The starting design is a 78-residue minibinder set against a putative transcriptional regulator from bacteria.

Target: MVRNFPEPEIFTLNCPTQQVLDIIGNKWSVIVLYCLAYGSKRYTQIQRRIEGISQKVLTQTLRNLERNGLIERKTNLQSSVGIEYSLTVLGESLIETLLEIADWSRVNFEEVCTARDLYDENN

Starting binder: SPPMTVDERDELFQDFIGENEVSDDEAAEDKSALMTVLRDLPGASPDEIRAYLEGELGISPAADFLFALALAYLRSQQ

Predicted starting complex, target first:
């Protein structure tokens, strides 16, 4: 199949698409964004919700997402002690895009597994 | 607002530990300082609590956080 839209600038080093792929190319970034799509949460609530994420990985993931404007920290307790993480408006808009990946995965993952099994049998 | 529970207090402490990558040894010192305030100084003034925490931990993000947490917890118990 030959694509009939202009070749995107995805092949240029540091283009916007490559930079965004650097953010979401880490699965934990995407999983944390999905976790926060269901409401703001404190650090331990996020860690408890996400099976298998280590403290080190969660901390670095949250810092990277905040640095890129996808999540924000804010006090949600009367005493200003508790810090909650939530999606920004920008982060909410990215979730819409990432849902396409989740849907593709749900529909196509069995075929991916079949191809992998065939490959592993022949190599 | 409902009083802060022990479980909520302890989760907030663990949030700080994770967020700031506090080492196990530092976490034990921080926890010990917090518990001393709550057990031995619950009627102390805010200035006295801060002075104790800064004396134990130095002027530091940990001392600032534990001061805020201790005050929030103690005030919620009144």
């Amino acid at each position: 199949m030959v694509r009939n839209f202009p070749e995107p600038e995805i092949f240029t080093l540091n283009c916007p698409t490559q930079q965004v792929l650097d953010i979401i190319g880490n699965k934990w970034s995407v999983i944390v964004l999905y976790c926060l799509a269901y409401g703001s949460k404190r650090y331990t609530q996020i860690q408890r919700r996400i099976e298998g994420i280590s403290q080190k990985v969660l901390t670095q993931t949250l810092r990277n997402l905040e640095r890129n404007g996808l999540i924000e920290r804010k006090t949600n307790l009367q005493s200003s002690v508790g810090i909650e993480y939530s999606l920004t408006v920008l982060g909410e808009s990215l979730i819409e895009t990432l849902l396409e990946i989740a849907d593709w995965s749900r529909v196509n993952f069995e075929e991916v597994c079949t191809a992998r099994d065939l490959y592993d049998e022949n190599n | 607002s409902p009083p802060m529970t022990v479980d909520e207090r302890d989760e907030l402490f663990q949030d700080f530990i994770g967020e700031n990558e506090v080492s196990d040894d530092e976490a034990a010192e921080d926890k010990s300082a917090l518990m001393t305030v709550l057990r031995d100084l619950p009627g102390a003034s805010p200035d006295e609590i801060r002075a104790y925490l800064e004396g134990e931990l130095g002027i530091s993000p940990a001392a600032d956080f534990l001061f805020a947490l201790a005050l929030a917890y103690l005030r919620s118990q009144q």

Every structure here is computed, and every outcome is inferred from those models rather than measured.

The binder meets the target mainly through its first helix. Its Glu11 and Asp15 form salt bridges with target arginines, while its Gly18, Glu19 and, in the following loop, Glu21 lie along a surface that includes target Tyr43, Thr59 and Arg63. Binder Leu12 and, from the fourth helix, Leu69 rest against Val81 in a target loop. Each step makes one swap in the binder and compares the result with the running best. A swap is carried forward only if it ranks better.

Step 1, Q14Y, replaces a first-helix glutamine that only grazes target Thr44. The variant ranks worse, and the model no longer places the binder reliably. So light a contact does little to explain this, though the bulky ring may be hard to accommodate.

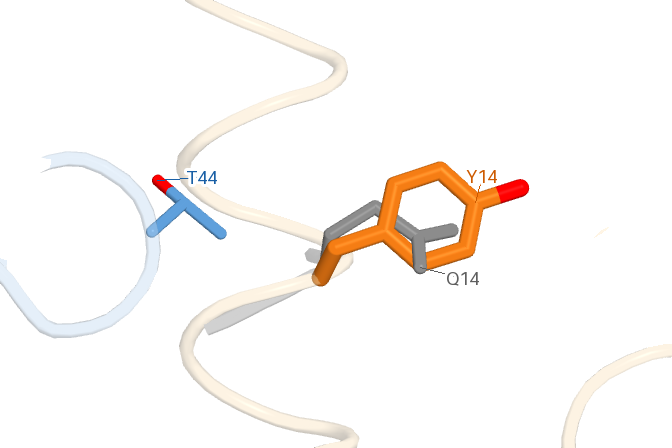
Q14Y beside target Thr44, with the old side chain in gray, the new one in orange and the target in blue. Dashes in these pictures mark polar contacts in a single prediction; only those that persist from model to model count as bonds in the text.

Step 2, D15G, removes a side chain that pairs with target Arg42, lies against Tyr43 and Thr44, and hydrogen-bonds to both the side chain and backbone of Thr44. The modelled interface deteriorates, leaving the binder's position uncertain. Glycine can supply none of these side-chain bonds, and its flexibility may also loosen the helix.

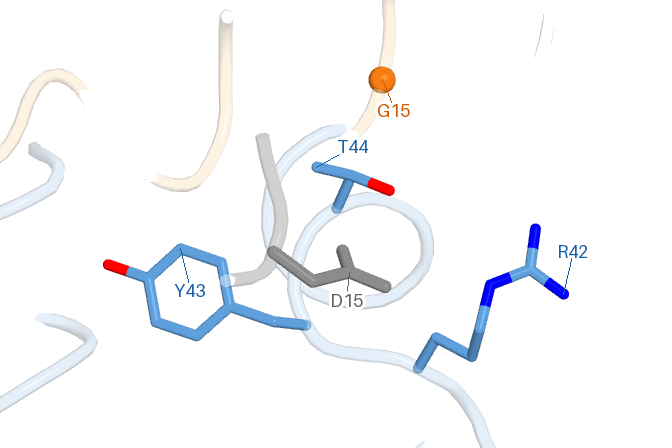
D15G overlaid on the earlier pose, with target Arg42, Tyr43 and Thr44.

Step 3, E19I, changes a glutamate that forms a salt bridge with target Arg73, rests on Tyr43 and Tyr85, and hydrogen-bonds to the latter. The swap is predicted to improve binding greatly, and it enters the running best. Ile19 gives up the polar side-chain contacts, nestles against target Tyr43 and Ile83, and keeps the backbone hydrogen bond to target Arg63. This largely nonpolar patch probably suits a hydrocarbon better than a carboxylate, which pays a high price for shedding water even when it gains a salt bridge.

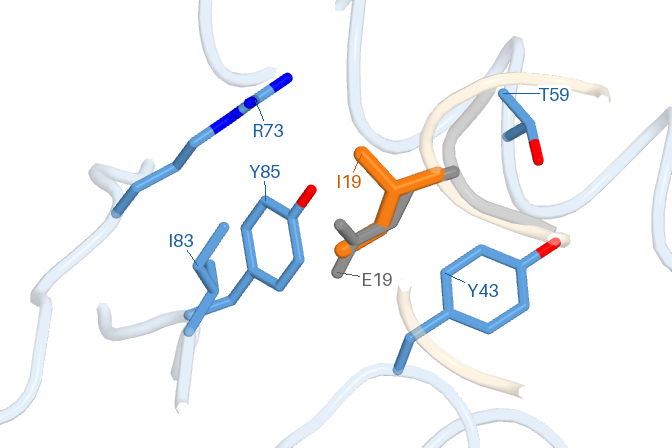
E19I among target Tyr43, Thr59, Arg73, Ile83 and Tyr85.

Step 4, D15E, lengthens the aspartate bonded to target Arg42 and Thr44 by one methylene group. It comes out far behind in the prediction, with no dependable arrangement of the two chains. Since the charge is unchanged, the likely cause is geometry: the longer arm may carry the carboxylate past its hydrogen-bond partners.

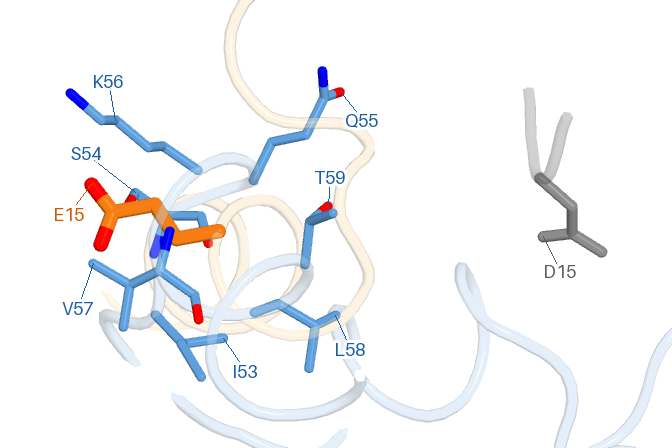
D15E overlaid on the earlier pose, with the target stretch from Ile53 to Thr59.

Step 5, E21D, shortens the loop glutamate that lies against target Thr59 and Arg63 and forms a salt bridge with the arginine. The modelled interaction gets stronger, so Asp21 joins Ile19 in the running best. The aspartate stays against Thr59 but exchanges the salt bridge for a hydrogen bond to target Gln55, and the backbone of binder Val22 now bonds to that glutamine too. The shorter side chain seems to let the loop settle against the target helix.

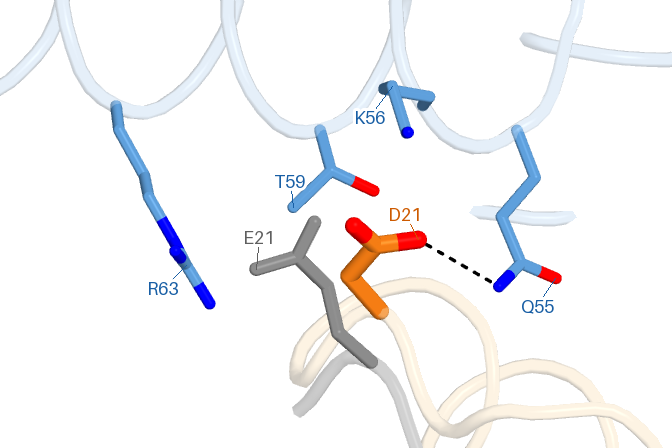
E21D with target Gln55, Lys56, Thr59 and Arg63.

Step 6, D15S, puts a small hydroxyl side chain in place of the carboxylate that links target Arg42 and Thr44. The variant ranks far worse, and its docking becomes uncertain. Serine can hydrogen-bond, but it cannot form the salt bridge and probably cannot reach both partners at once.

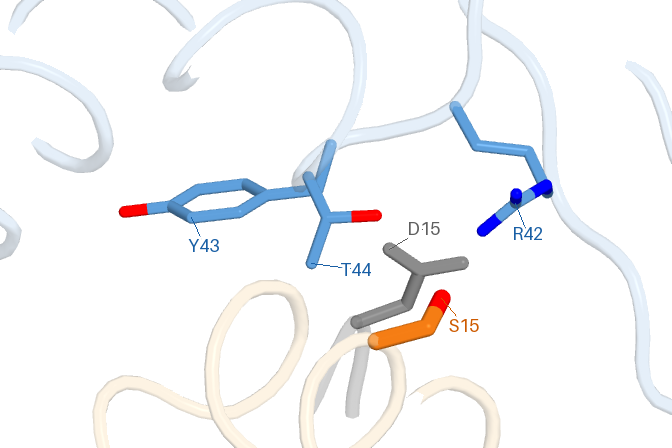
D15S overlaid on the earlier pose, beside target Arg42, Tyr43 and Thr44.

Step 7, N20W, alters the end of the first helix, where asparagine just brushes target Arg63. The modelled interface deteriorates sharply, and no trustworthy complex emerges. The old contact is too slight to account for this, but the large indole may crowd the junction between helix and loop.

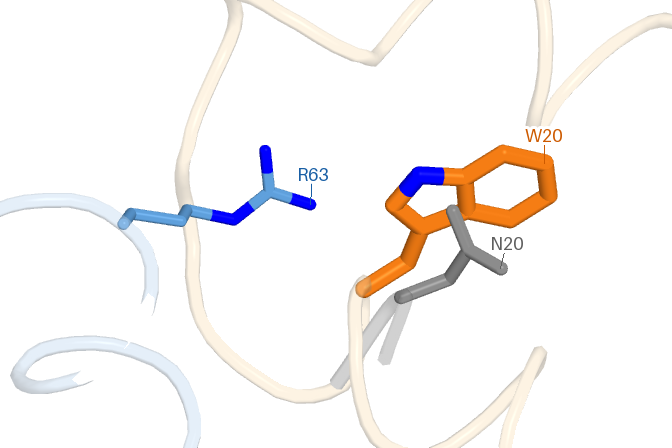
N20W next to target Arg63.

Step 8, A72E, moves to the fourth helix and an alanine with no lasting target contact. The variant comes out ahead in the prediction and becomes the running best. Glu72 lies against target Ser79 and hydrogen-bonds to the side chains of Ser79 and Ser80, as well as to the backbone of Ser80. Glutamate apparently spans a gap that alanine cannot, adding an anchor on the target loop.

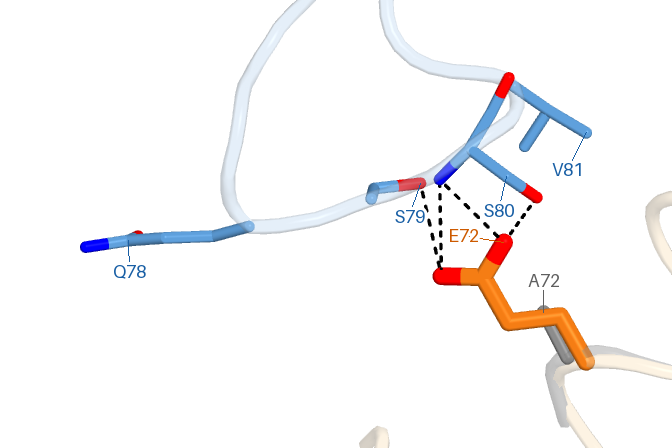
A72E beside target Gln78, Ser79, Ser80 and Val81.

Step 9, L12I, reshapes a leucine that in the running best only skims target Arg42, Ser79, Val81 and Gly82. The swap is predicted to impair binding. Ile12 does sit against target Val81, binder Glu11 gains packing with target Arg42, and the backbone of binder Gly18 bonds to target Tyr43. However, binder Phe65 loses its contact with Val81. That loss, or isoleucine's lower preference for helices, may outweigh the gains.

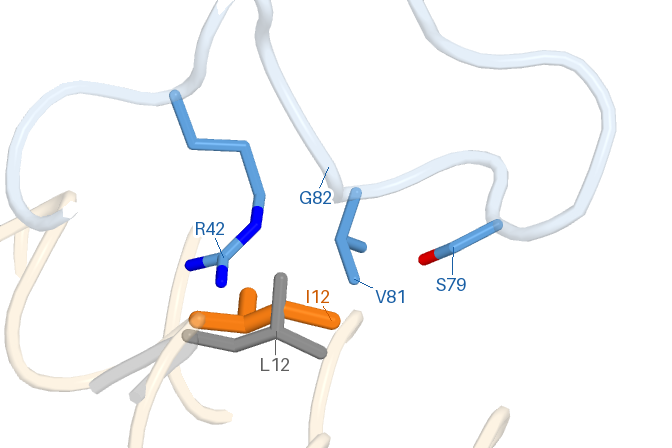
L12I with target Arg42, Ser79, Val81 and Gly82.

Step 10, E48A, trims a third-helix glutamate that makes no regular contact with the target. The prediction is essentially unchanged, and the running best keeps its glutamate. Alanine does not engage the target either, as expected for a site away from the interface.

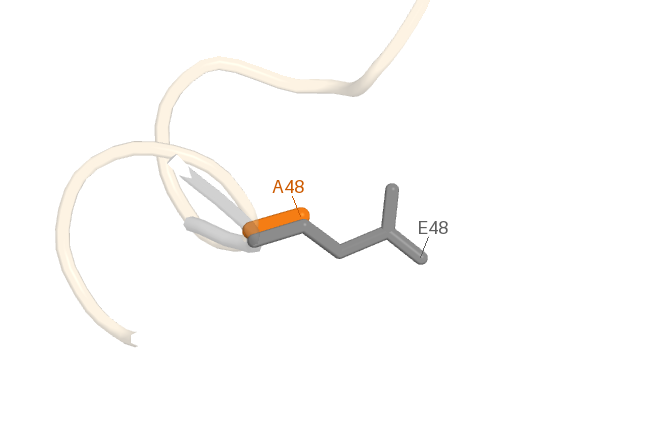
E48A, with no target residue near enough to be drawn.

Step 11, E72T, substitutes threonine for the glutamate bonded to target Ser79 and Ser80. The modelled interaction gets weaker. Thr72 makes only glancing contact with target Ser79 and Val81, and the hydrogen bonds are gone, presumably because the side chain is too short.

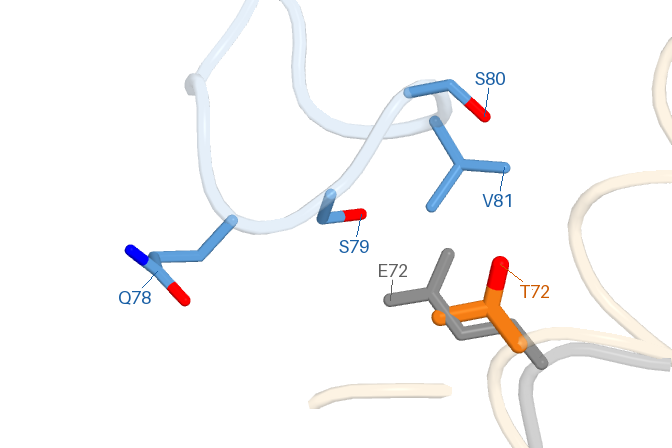
E72T beside the target loop from Gln78 to Val81.

Step 12, E72Y, offers the same two target serines a long aromatic side chain in place of glutamate. This variant ranks worse. Tyr72 leans on target Ser79 but makes none of the hydrogen bonds, which suggests that the site needs the carboxylate as well as the reach.

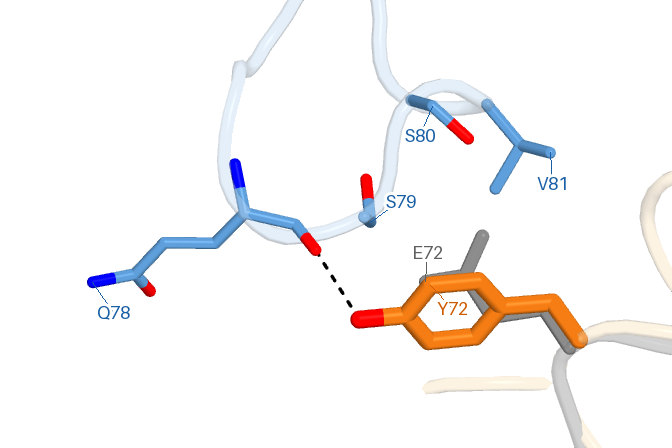
E72Y with target Gln78, Ser79, Ser80 and Val81.

Step 13, D21N, converts the aspartate that bonds to target Gln55 and rests on Thr59 into its amide. The swap is predicted to impair binding severely, and the model cannot settle on a placement. The two side chains are nearly the same shape, so the likely cause is the lost charge or the replacement of a hydrogen-bond acceptor with a donor.

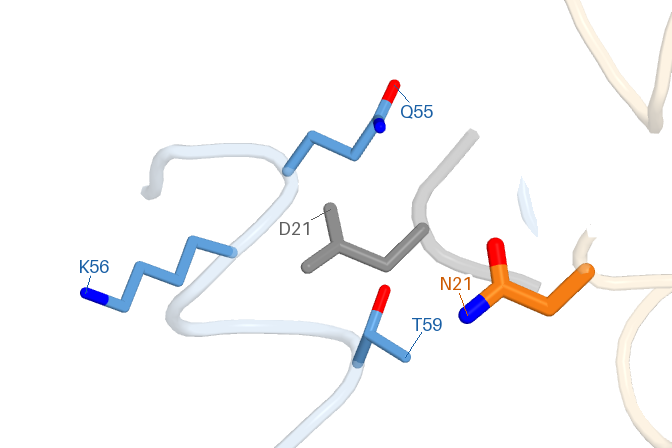
D21N overlaid on the earlier pose, with target Gln55, Lys56 and Thr59.

Step 14, G18T, adds a branched side chain where the binder's backbone hydrogen-bonds to target Thr59. It falls far behind in the prediction, without a well-defined complex. Glycine probably permits a close approach that threonine obstructs.

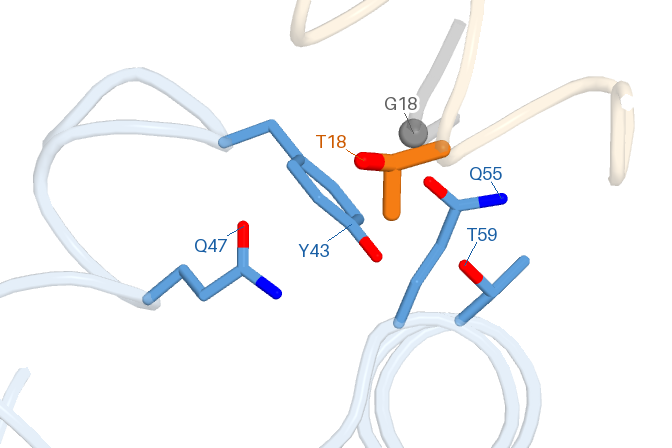
G18T overlaid on the earlier pose, among target Tyr43, Gln47, Gln55 and Thr59.

Step 15, L12M, puts a flexible, unbranched chain in place of the leucine lying loosely by target Arg42, Ser79, Val81 and Gly82. The modelled interface deteriorates. Met12 keeps faint contact with all of these but Gly82, a difference too small to explain the result clearly.

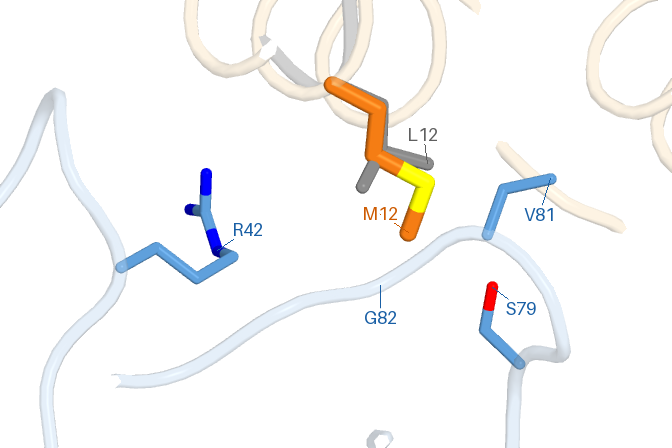
L12M near target Arg42, Ser79, Val81 and Gly82.

Step 16, G18K, places a long, positively charged side chain on the glycine whose backbone bonds to target Thr59. The modelled interaction gets much weaker, and the binder has no clear seat. Charge repulsion from the target's arginines may contribute, but neutral threonine fares similarly, so lack of room is the simpler inference.

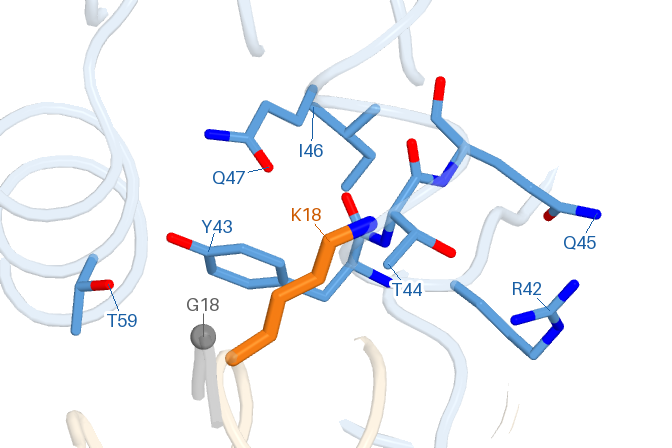
G18K overlaid on the earlier pose, with target Arg42 through Gln47 and Thr59.

Step 17, E11L, exchanges the glutamate that pairs with target Arg42 and Arg48 for a nonpolar residue. The variant ranks far worse, and its position on the target is unresolved. Leucine probably leaves both arginines without this countercharge and, unlike binder Ile19, finds no nonpolar patch in compensation.

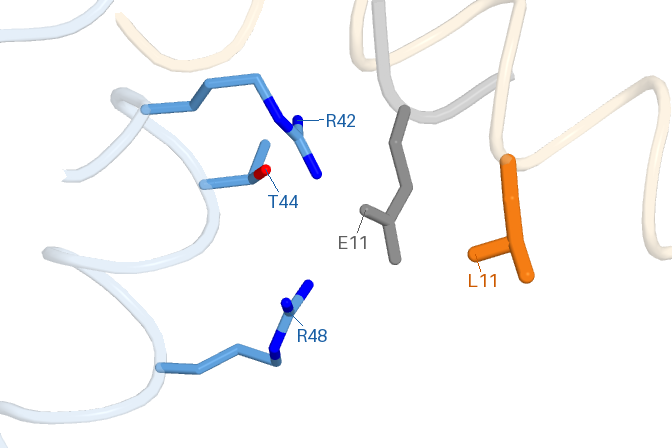
E11L overlaid on the earlier pose, with target Arg42, Thr44 and Arg48.

The best design overall carries E19I, E21D and A72E. It ranks far better than the start, and its interface is predicted with confidence.

Best binder: SPPMTVDERDELFQDFIGINDVSDDEAAEDKSALMTVLRDLPGASPDEIRAYLEGELGISPAADFLFALALEYLRSQQ

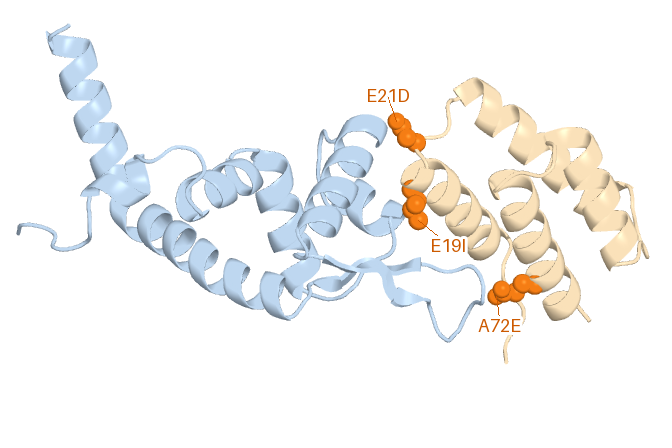
The whole final complex, with the target in pale blue, the binder in pale orange and the side chains changed by E19I, E21D and A72E as orange spheres.

For this target, the predictions favor a first helix with acidic residues at one part of its face and a nonpolar residue farther along. Binder Glu11 pairs with target Arg42 and Arg48, and binder Asp15 has the length and charge to join target Arg42 and Thr44. Binder Gly18 appears to leave room for a close approach, while Ile19 covers target Tyr43, Ile83 and, in the best design, Tyr85. Two more carboxylates extend the interface: a short one at binder position 21, beside target Gln55 and Thr59, and a long one at position 72, reaching target Ser79 and Ser80. Nearby, binder Phe65 rests on target Val81, and leucine is preferred to isoleucine or methionine at binder position 12.

The predictions disfavor adding a side chain at binder position 18, placing large aromatic rings at 14 or 20, and removing the acids at 11, 15, 21 or 72. They also caution against assuming that similar residues are interchangeable, since glutamate at 15 and asparagine at 21 both rank far below aspartate.